Side-chain recognition in a minibinder for a YjbF family lipoprotein

The target is a YjbF family lipoprotein from Pseudomonadaceae.

Target sequence: MRTLRSCALLAAAVTVSGCNSMTSNAIDSFRLAWQGKVNEIPDGQVLAVSGDSLLIRAGAAEALFTAPAGSTGCIAWWGIAEQVETCYGRISQIVGLETDVAQPLTVDDPFKTGLLRVTEGQQVTRLVDFPLSYQTGITQIATYSIGPQESLTLFGQTAQYQRIDERIWMPELDYSALNQYWVDPNTGLVRRSLQHPSPDFPVFEVISTHKTSKDAQE

Starting minibinder sequence: GLVAIYDFFRELQIKFADNKDFQKAIYHQIRKFRDQGLSEDEIIVKMRAIVENNELPRLAAELQ

Backbone model:
Amino acid sequence: MRTLRSCALLAAAVTVSGCNSMTSNAIDSFRLAWQGKVNEIPDGQVLAVSGDSLLIRAGAAEALFTAPAGSTGCIAWWGIAEQVETCYGRISQIVGLETDVAQPLTVDDPFKTGLLRVTEGQQVTRLVDFPLSYQTGITQIATYSIGPQESLTLFGQTAQYQRIDERIWMPELDYSALNQYWVDPNTGLVRRSLQHPSPDFPVFEVISTHKTSKDAQE
Amino acid sequence: GLVAIYDFFRELQIKFADNKDFQKAIYHQIRKFRDQGLSEDEIIVKMRAIVENNELPRLAAELQ
Repeated sequence: MRTLRSCALLAAAVTVSGCNSMTSNAIDSFRLAWQGKVNEIPDGQVLAVSGDSLLIRAGAAEALFTAPAGSTGCIAWWGIAEQVETCYGRISQIVGLETDVAQPLTVDDPFKTGLLRVTEGQQVTRLVDFPLSYQTGITQIATYSIGPQESLTLFGQTAQYQRIDERIWMPELDYSALNQYWVDPNTGLVRRSLQHPSPDFPVFEVISTHKTSKDAQE
Repeated sequence: GLVAIYDFFRELQIKFADNKDFQKAIYHQIRKFRDQGLSEDEIIVKMRAIVENNELPRLAAELQ
């Protein structure tokens, strides 16, 4: 009831909050970028692309992005209609015709030091920007917890991953969400994640195709 | 096709890894071609011509 009343109160102060229109605009921008390519992309085509790929699902949209093989750190992923930047698996930018989200890592960020090294309750504070809703310098407080090891089947292959949970809180926006990262315990790479890159976007399911040396030779 | 255009994107990322202004111009121009209804194969042909004709500096300047 508190969340509904907060939205209703912000809607009553209508000209400033804009909750519904901002969410709708972000979804429309993402969908417009993917017109004609909203269909599920067959696994065989994803695997046939040279280099590394990032598959993103957001609402009804599905998009494929690519980068050179062996890319590490902060990676610019090129899609047909937009770019996504990840830093160690965390979405750090979304760029359509202009920047829609900018959320860089901070100094000594858990993603830089390694998600497998986080301790229960570890916390970091970041500054993030949502230019589509004219919100810049927003405080994000991220708190980490260690989830279970889980089995995932991706592209017909099953393996074990360590789930790391990141609860984000942006007090200036009265917004919180749970991001989840499935980390390869052998490499430290994020193989799958559920991320909330902005209050204006649906949750993003992000899947990396990090190819093995054997796959890269083909 | 789909594989061909993503392989082409990777080629351009490698070629222009040190030039973010060119990367932005390439991406912006590819999006314009998509909006015009060009197929993936047509986009590859046109973008190769842009690169070969040294048009990226002009396109990058237009985005400033």

All structures and outcomes described here are computational predictions, and none has been confirmed by experiment.

1. The first variant combines Q13Y and Y27T. In the binder's first helix, Q13 lies against target P68 and W78 and hydrogen-bonds to the A76 backbone. In its second helix, Y27 covers target G79, A81, E82 and Q83, bonding to the backbone of A81 and E82. Given both mutations, the binder is predicted to bind worse than the starting design. No reliable bound arrangement emerges, so the loss cannot be traced to a particular contact or to either mutation.

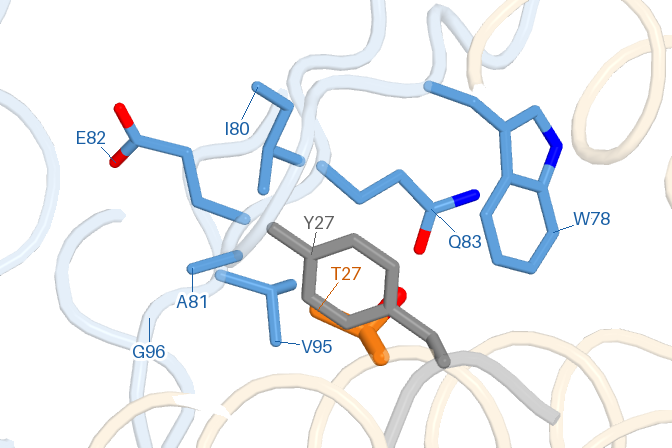
Binder mutation Y27T near target A81, E82 and Q83, with the old side chain in gray, the new one in orange and target residues in blue. Here and below, any dashes link polar atoms that lie close in one sampled model; the text follows the consensus of the predictions, so the two can differ.

2. Q13L alone replaces the glutamine that meets target P68, W78 and the A76 backbone. With this mutation, the binder ranks below the starting design in predicted binding, and its placement on the target is uncertain. Leucine is close to glutamine in size but has no amide, which suggests that nonpolar bulk is not enough here.

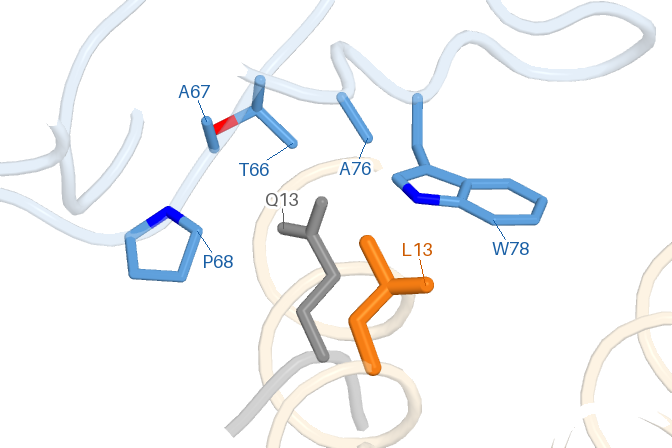
Binder mutation Q13L beside target P68, A76 and W78.

3. F9I changes a first-helix phenylalanine that rests on target T66, W78 and I80. Against the starting design, the computed effect on binding is positive, and F9I is carried forward. Isoleucine keeps W78 and I80 but gives up T66. Among other shifts, binder I5 reaches target I80, and binder R10 takes over from binder D7 in bonding to the target S50 backbone. A smaller hydrophobic side chain may let the helix settle more comfortably on this nonpolar patch.

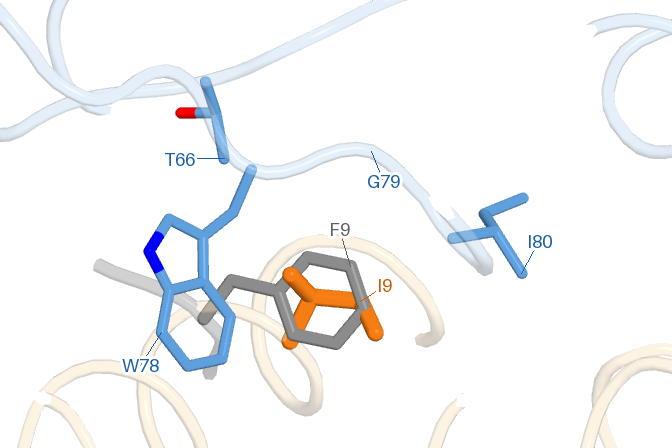
Binder mutation F9I with target T66, W78 and I80.

4. K20E reverses the charge of a second-helix residue that has no lasting contact with the target. In a word, the prediction is worse, compared with the best design so far. The glutamate also stays free of the target. Binder Q13 regains its bond to target A76, while binder R31 and R34 lose their respective contacts with target L97 and L32. The effect may be indirect, as nothing at the mutated position explains it.

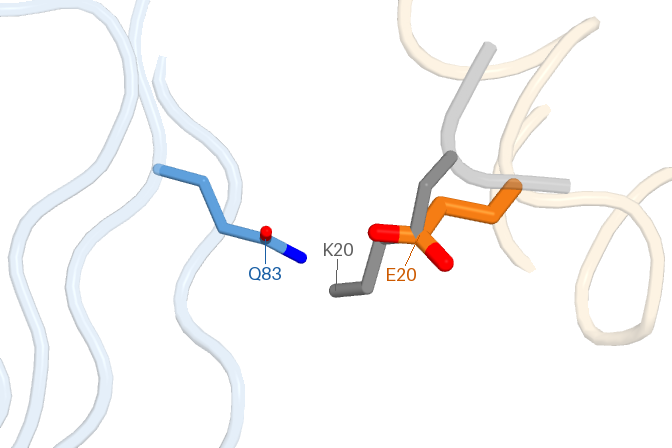
Binder mutation K20E shown with target Q83.

5. Q13T alters a glutamine that, in the best design so far, leans on target W78. Given threonine here, the binder is expected to bind far worse, and no dependable complex is obtained. Threonine is polar, but its short, branched side chain probably lacks the reach of glutamine and is less suited to a helix.

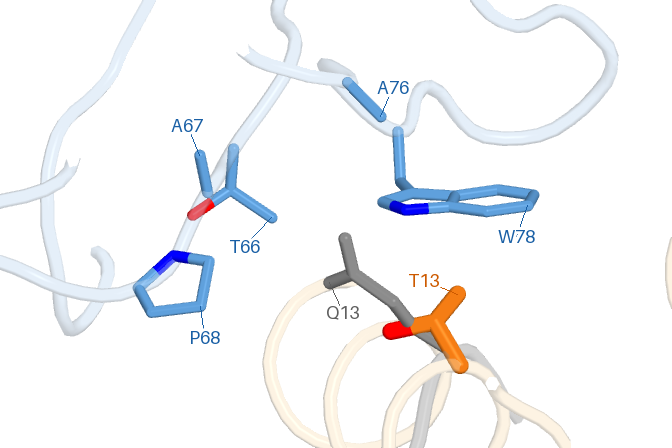
Binder mutation Q13T near target P68, A76 and W78.

6. I30N replaces a second-helix isoleucine that touches target I80. With asparagine, the binder ranks above the best design so far in predicted binding, and I30N joins F9I. The new side chain contacts target I80 and A81 and hydrogen-bonds to the I80 backbone. Binder R34 exchanges its bond to target L32 for a salt bridge with target E82, and binder Q13 recovers its bond to target A76. The likely advantage is that an amide can satisfy an exposed backbone group in this loop while still fitting closely against it.

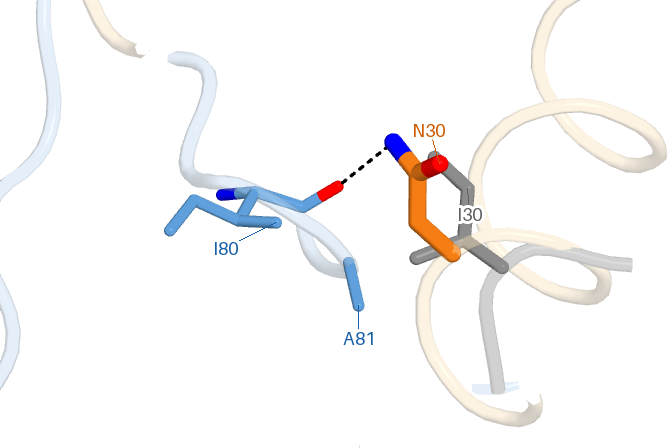
Binder mutation I30N beside target I80 and A81.

7. I9Q and Q23W come together. Binder I9 sits on target W78 and I80, and binder Q23 meets W78 from the second helix. Relative to the best design so far, the computed effect on binding is negative. W23 still touches target W78, whereas Q9 leaves it, keeping I80 and bonding to the G79 backbone. Binder R10 and Q13 also lose their bonds to the target backbone. A polar group may be costly at position 9, although the bulky tryptophan could equally be responsible.

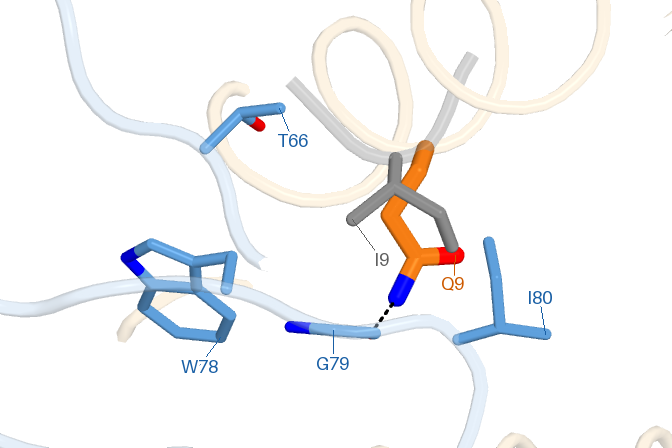
Binder mutation I9Q with target W78, G79 and I80.

8. Q23L and R34F replace the glutamine against target W78 and the arginine paired with target E82. In short, predicted binding is far worse than for the best design so far. Binder L23 stays on W78, while F34 contacts target L32 and the salt bridge disappears. Binder Y27 also parts from target Q83. Losing these polar interactions is a plausible cause, but neither mutation is tested alone.

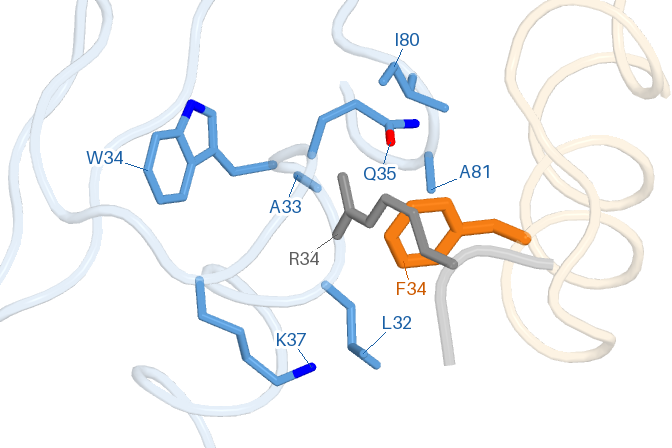
Binder mutation R34F near target L32, A33, K37 and I80.

9. Q13N and N30T change two binder amides. Q13 touches target P68 and W78 and bonds to the A76 backbone, and N30 touches target I80 and A81 and bonds to the I80 backbone. Given this pair, the binder is predicted to bind far worse than the best design so far. It cannot be placed on the target with any certainty. Both replacements remain polar, so the result may reflect the precise reach and angle that bonds to a backbone require.

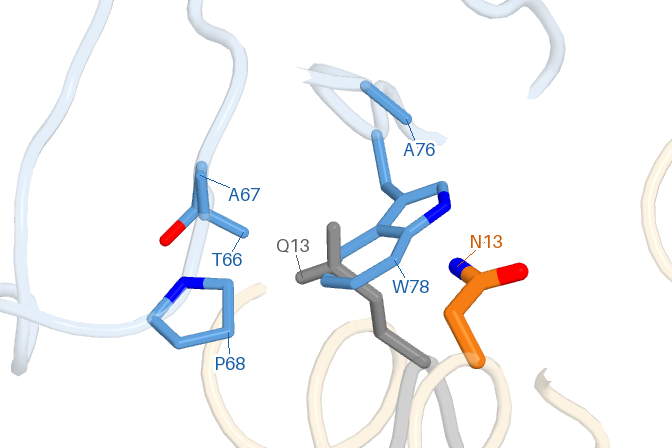
Binder mutation Q13N beside target P68, A76 and W78.

10. L12Y and Q13Y alter neighbors in the first helix. Binder L12 only grazes target W78, while Q13 engages target P68, A76 and W78. With both tyrosines, the binder is expected to rank below the best design so far. Y12 remains marginal, and Y13 meets the same target residues as glutamine, even keeping the A76 bond. Binder Y27, however, loses target Q83 and touches V95. The added bulk may displace the binder, and preserving the A76 bond seems insufficient in itself.

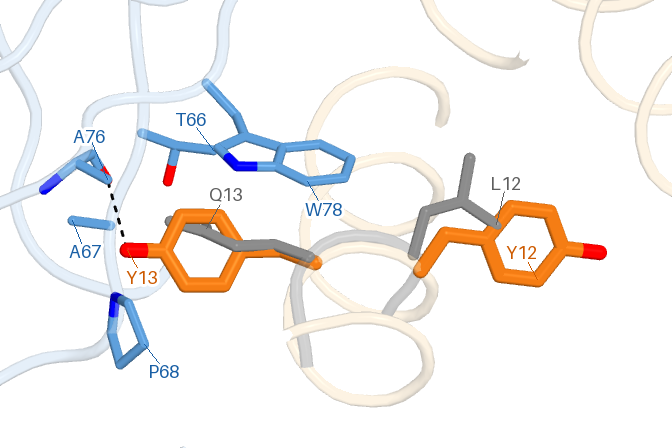
Binder mutations Q13Y and L12Y with target P68, A76 and W78.

11. I5M and R10Y also lie in the first helix. Binder I5 touches target I80, and R10 hydrogen-bonds to target S50 and T66. The computed effect on binding is about flat against the best design so far, and neither mutation is kept. Methionine maintains the I80 contact, while tyrosine spreads over target S50, G51, A67 and P68 without the arginine's bonds. Broader packing may roughly compensate for their loss.

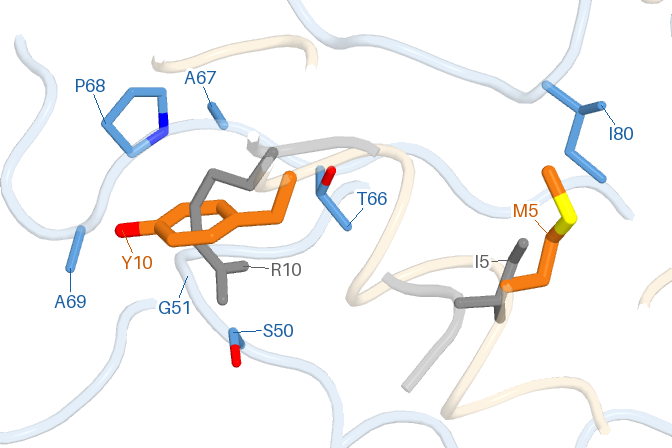
Binder mutations R10Y and I5M near target S50, G51, A67, P68 and I80.

12. Y6M and Y27R replace a tyrosine in each helix. Binder Y6 lies among target V49, L64, T66 and I80 and bonds to the L64 backbone. Binder Y27 contacts target W78, A81 and E82 and bonds to Q83. Put briefly, predicted binding is far better, and both mutations enter the best design so far. Methionine gives up the hydrogen bond and I80 but adds target F65, and binder I9 and R10 now press against target T66. Arginine leaves W78 but keeps A81, E82 and the Q83 bond. A flexible nonpolar chain may fit the target strand better, and a positive charge may suit the surroundings of E82, but their contributions cannot be separated.

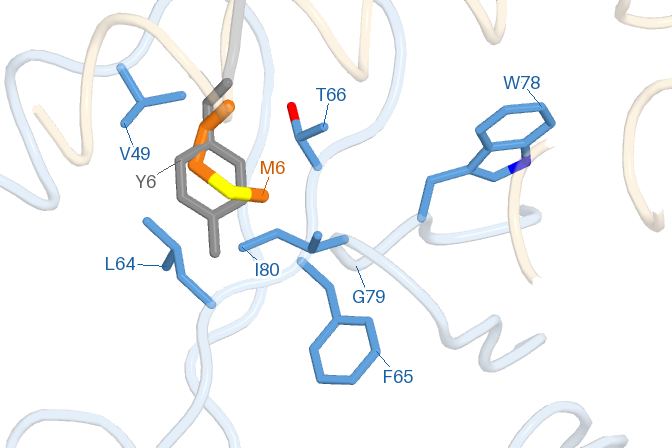
Binder mutation Y6M among target V49, L64, F65 and T66.

13. I26Y enlarges a second-helix residue that just brushes target W78. Given this mutation, the binder is expected to bind about as well as the best design so far, and isoleucine stays. Tyrosine rests on W78 and bonds to the target G79 backbone, and binder K24 gains a salt bridge with target E98. Binder R31 loses its bond to target G96. The added polar contacts may do little more than repay that loss and the cost of displacing water.

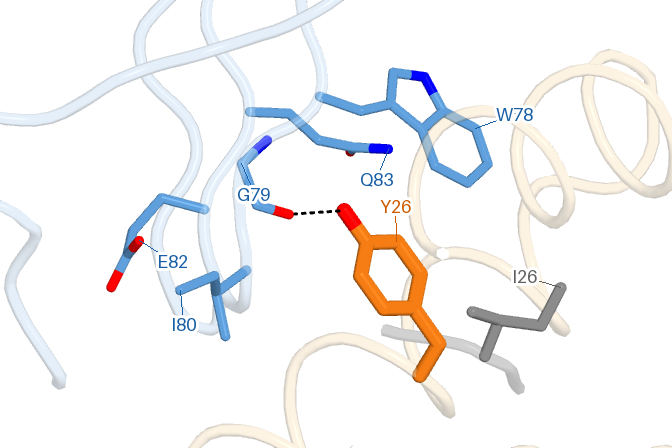
Binder mutation I26Y beside target W78, G79 and Q83.

14. M6W replaces the methionine lodged against target V49, L64, F65 and T66. With tryptophan, the binder ranks far below the best design so far in predicted binding, and no convincing bound structure is found. The site accommodates tyrosine and methionine, so the larger, rigid indole probably exceeds the available space.

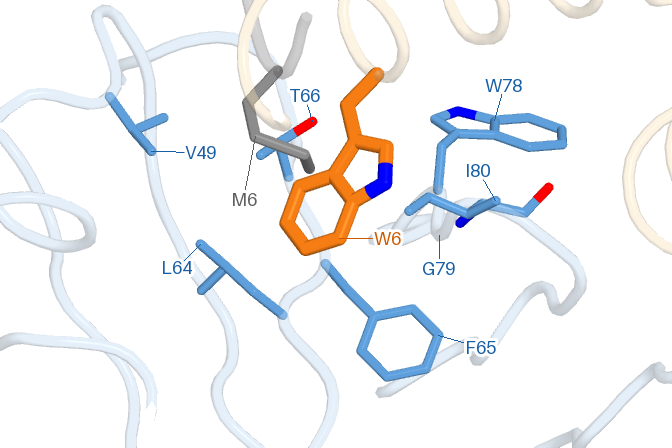
Binder mutation M6W with target V49, L64, F65 and T66.

15. L12G removes a side chain that scarcely reaches target W78. Against the best design so far, the computed effect on binding is strongly negative. The contacts are essentially unchanged and offer no explanation. Glycine favors helices poorly and may loosen the segment that presents binder I9 and Q13.

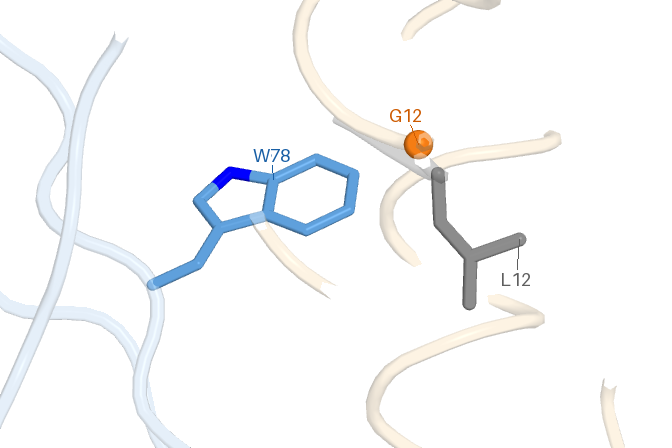
Binder mutation L12G near target W78.

16. I5V shortens a side chain resting on target I80. In a word, the prediction is neutral, and the best design so far retains isoleucine. Valine still reaches I80, as methionine does in variant 11, suggesting that this position tolerates nonpolar residues of several sizes.

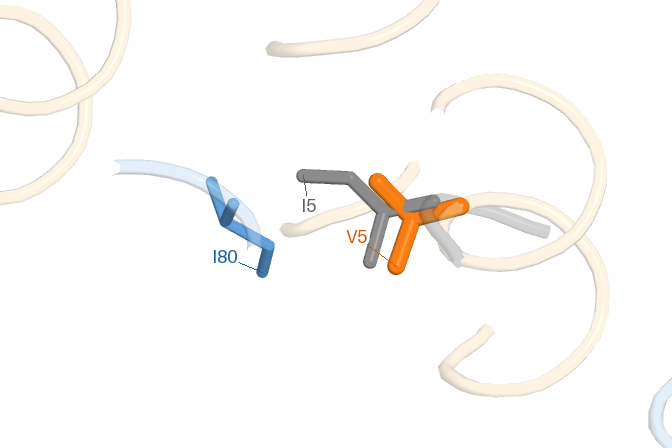
Binder mutation I5V beside target I80.

17. R10L replaces an arginine that runs along target S50, T66, A67 and P68 and hydrogen-bonds to S50 and T66. Given leucine, the binder is predicted to bind better than the best design so far, and R10L is kept. Leucine covers the same residues without those bonds, while binder D7 gains a bond to target S50 and binder L2 reaches target L64. As the tyrosine in variant 11 also suggests, packing seems to matter more here than hydrogen bonding, and leucine may supply it without the cost of burying a charge.

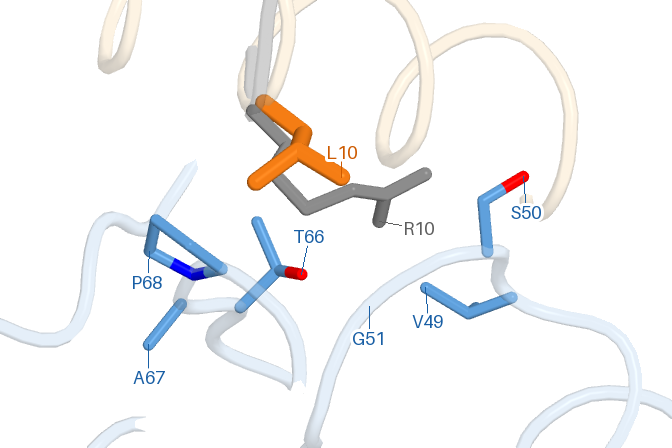
Binder mutation R10L with target S50, T66, A67 and P68.

The best design overall carries Y6M, F9I, R10L, Y27R and I30N. It is predicted to bind far better than the starting design, and its interface is modelled with confidence.

Final sequence: GLVAIMDFILELQIKFADNKDFQKAIRHQNRKFRDQGLSEDEIIVKMRAIVENNELPRLAAELQ

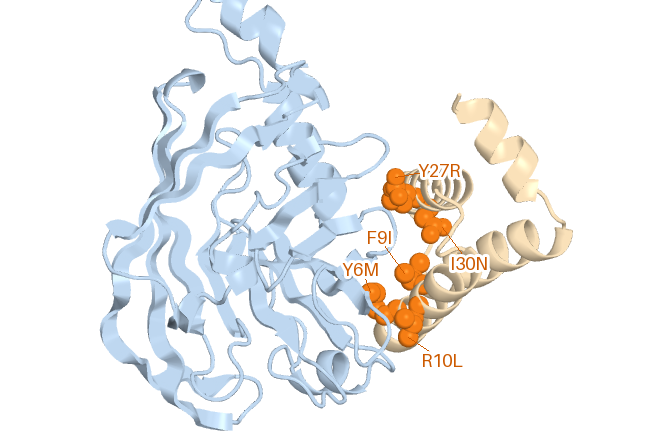
The whole final complex, with the target in pale blue, the binder in pale orange and side chains that differ from the start as orange spheres.

The predictions favor a first helix with medium-sized nonpolar side chains: methionine at position 6 against target V49 and L64 to T66, isoleucine at 9 against target W78 and I80, and leucine at 10 over target S50 and T66 to P68. At position 13 they favor glutamine, which reaches target W78 and the A76 backbone, and every variant that replaces it ranks lower. Positions 5 and 26 appear more forgiving.

From the second helix, they favor polar partners for target I80 to Q83: asparagine at 30 for the I80 backbone, arginine at 27 for Q83 and arginine at 34 for E82. Support for these arginines, and for methionine over tyrosine at 6, comes only from paired mutations. The predictions argue against tryptophan at binder position 6, glycine at 12 and glutamate at 20, the last two despite having little or no contact with the target.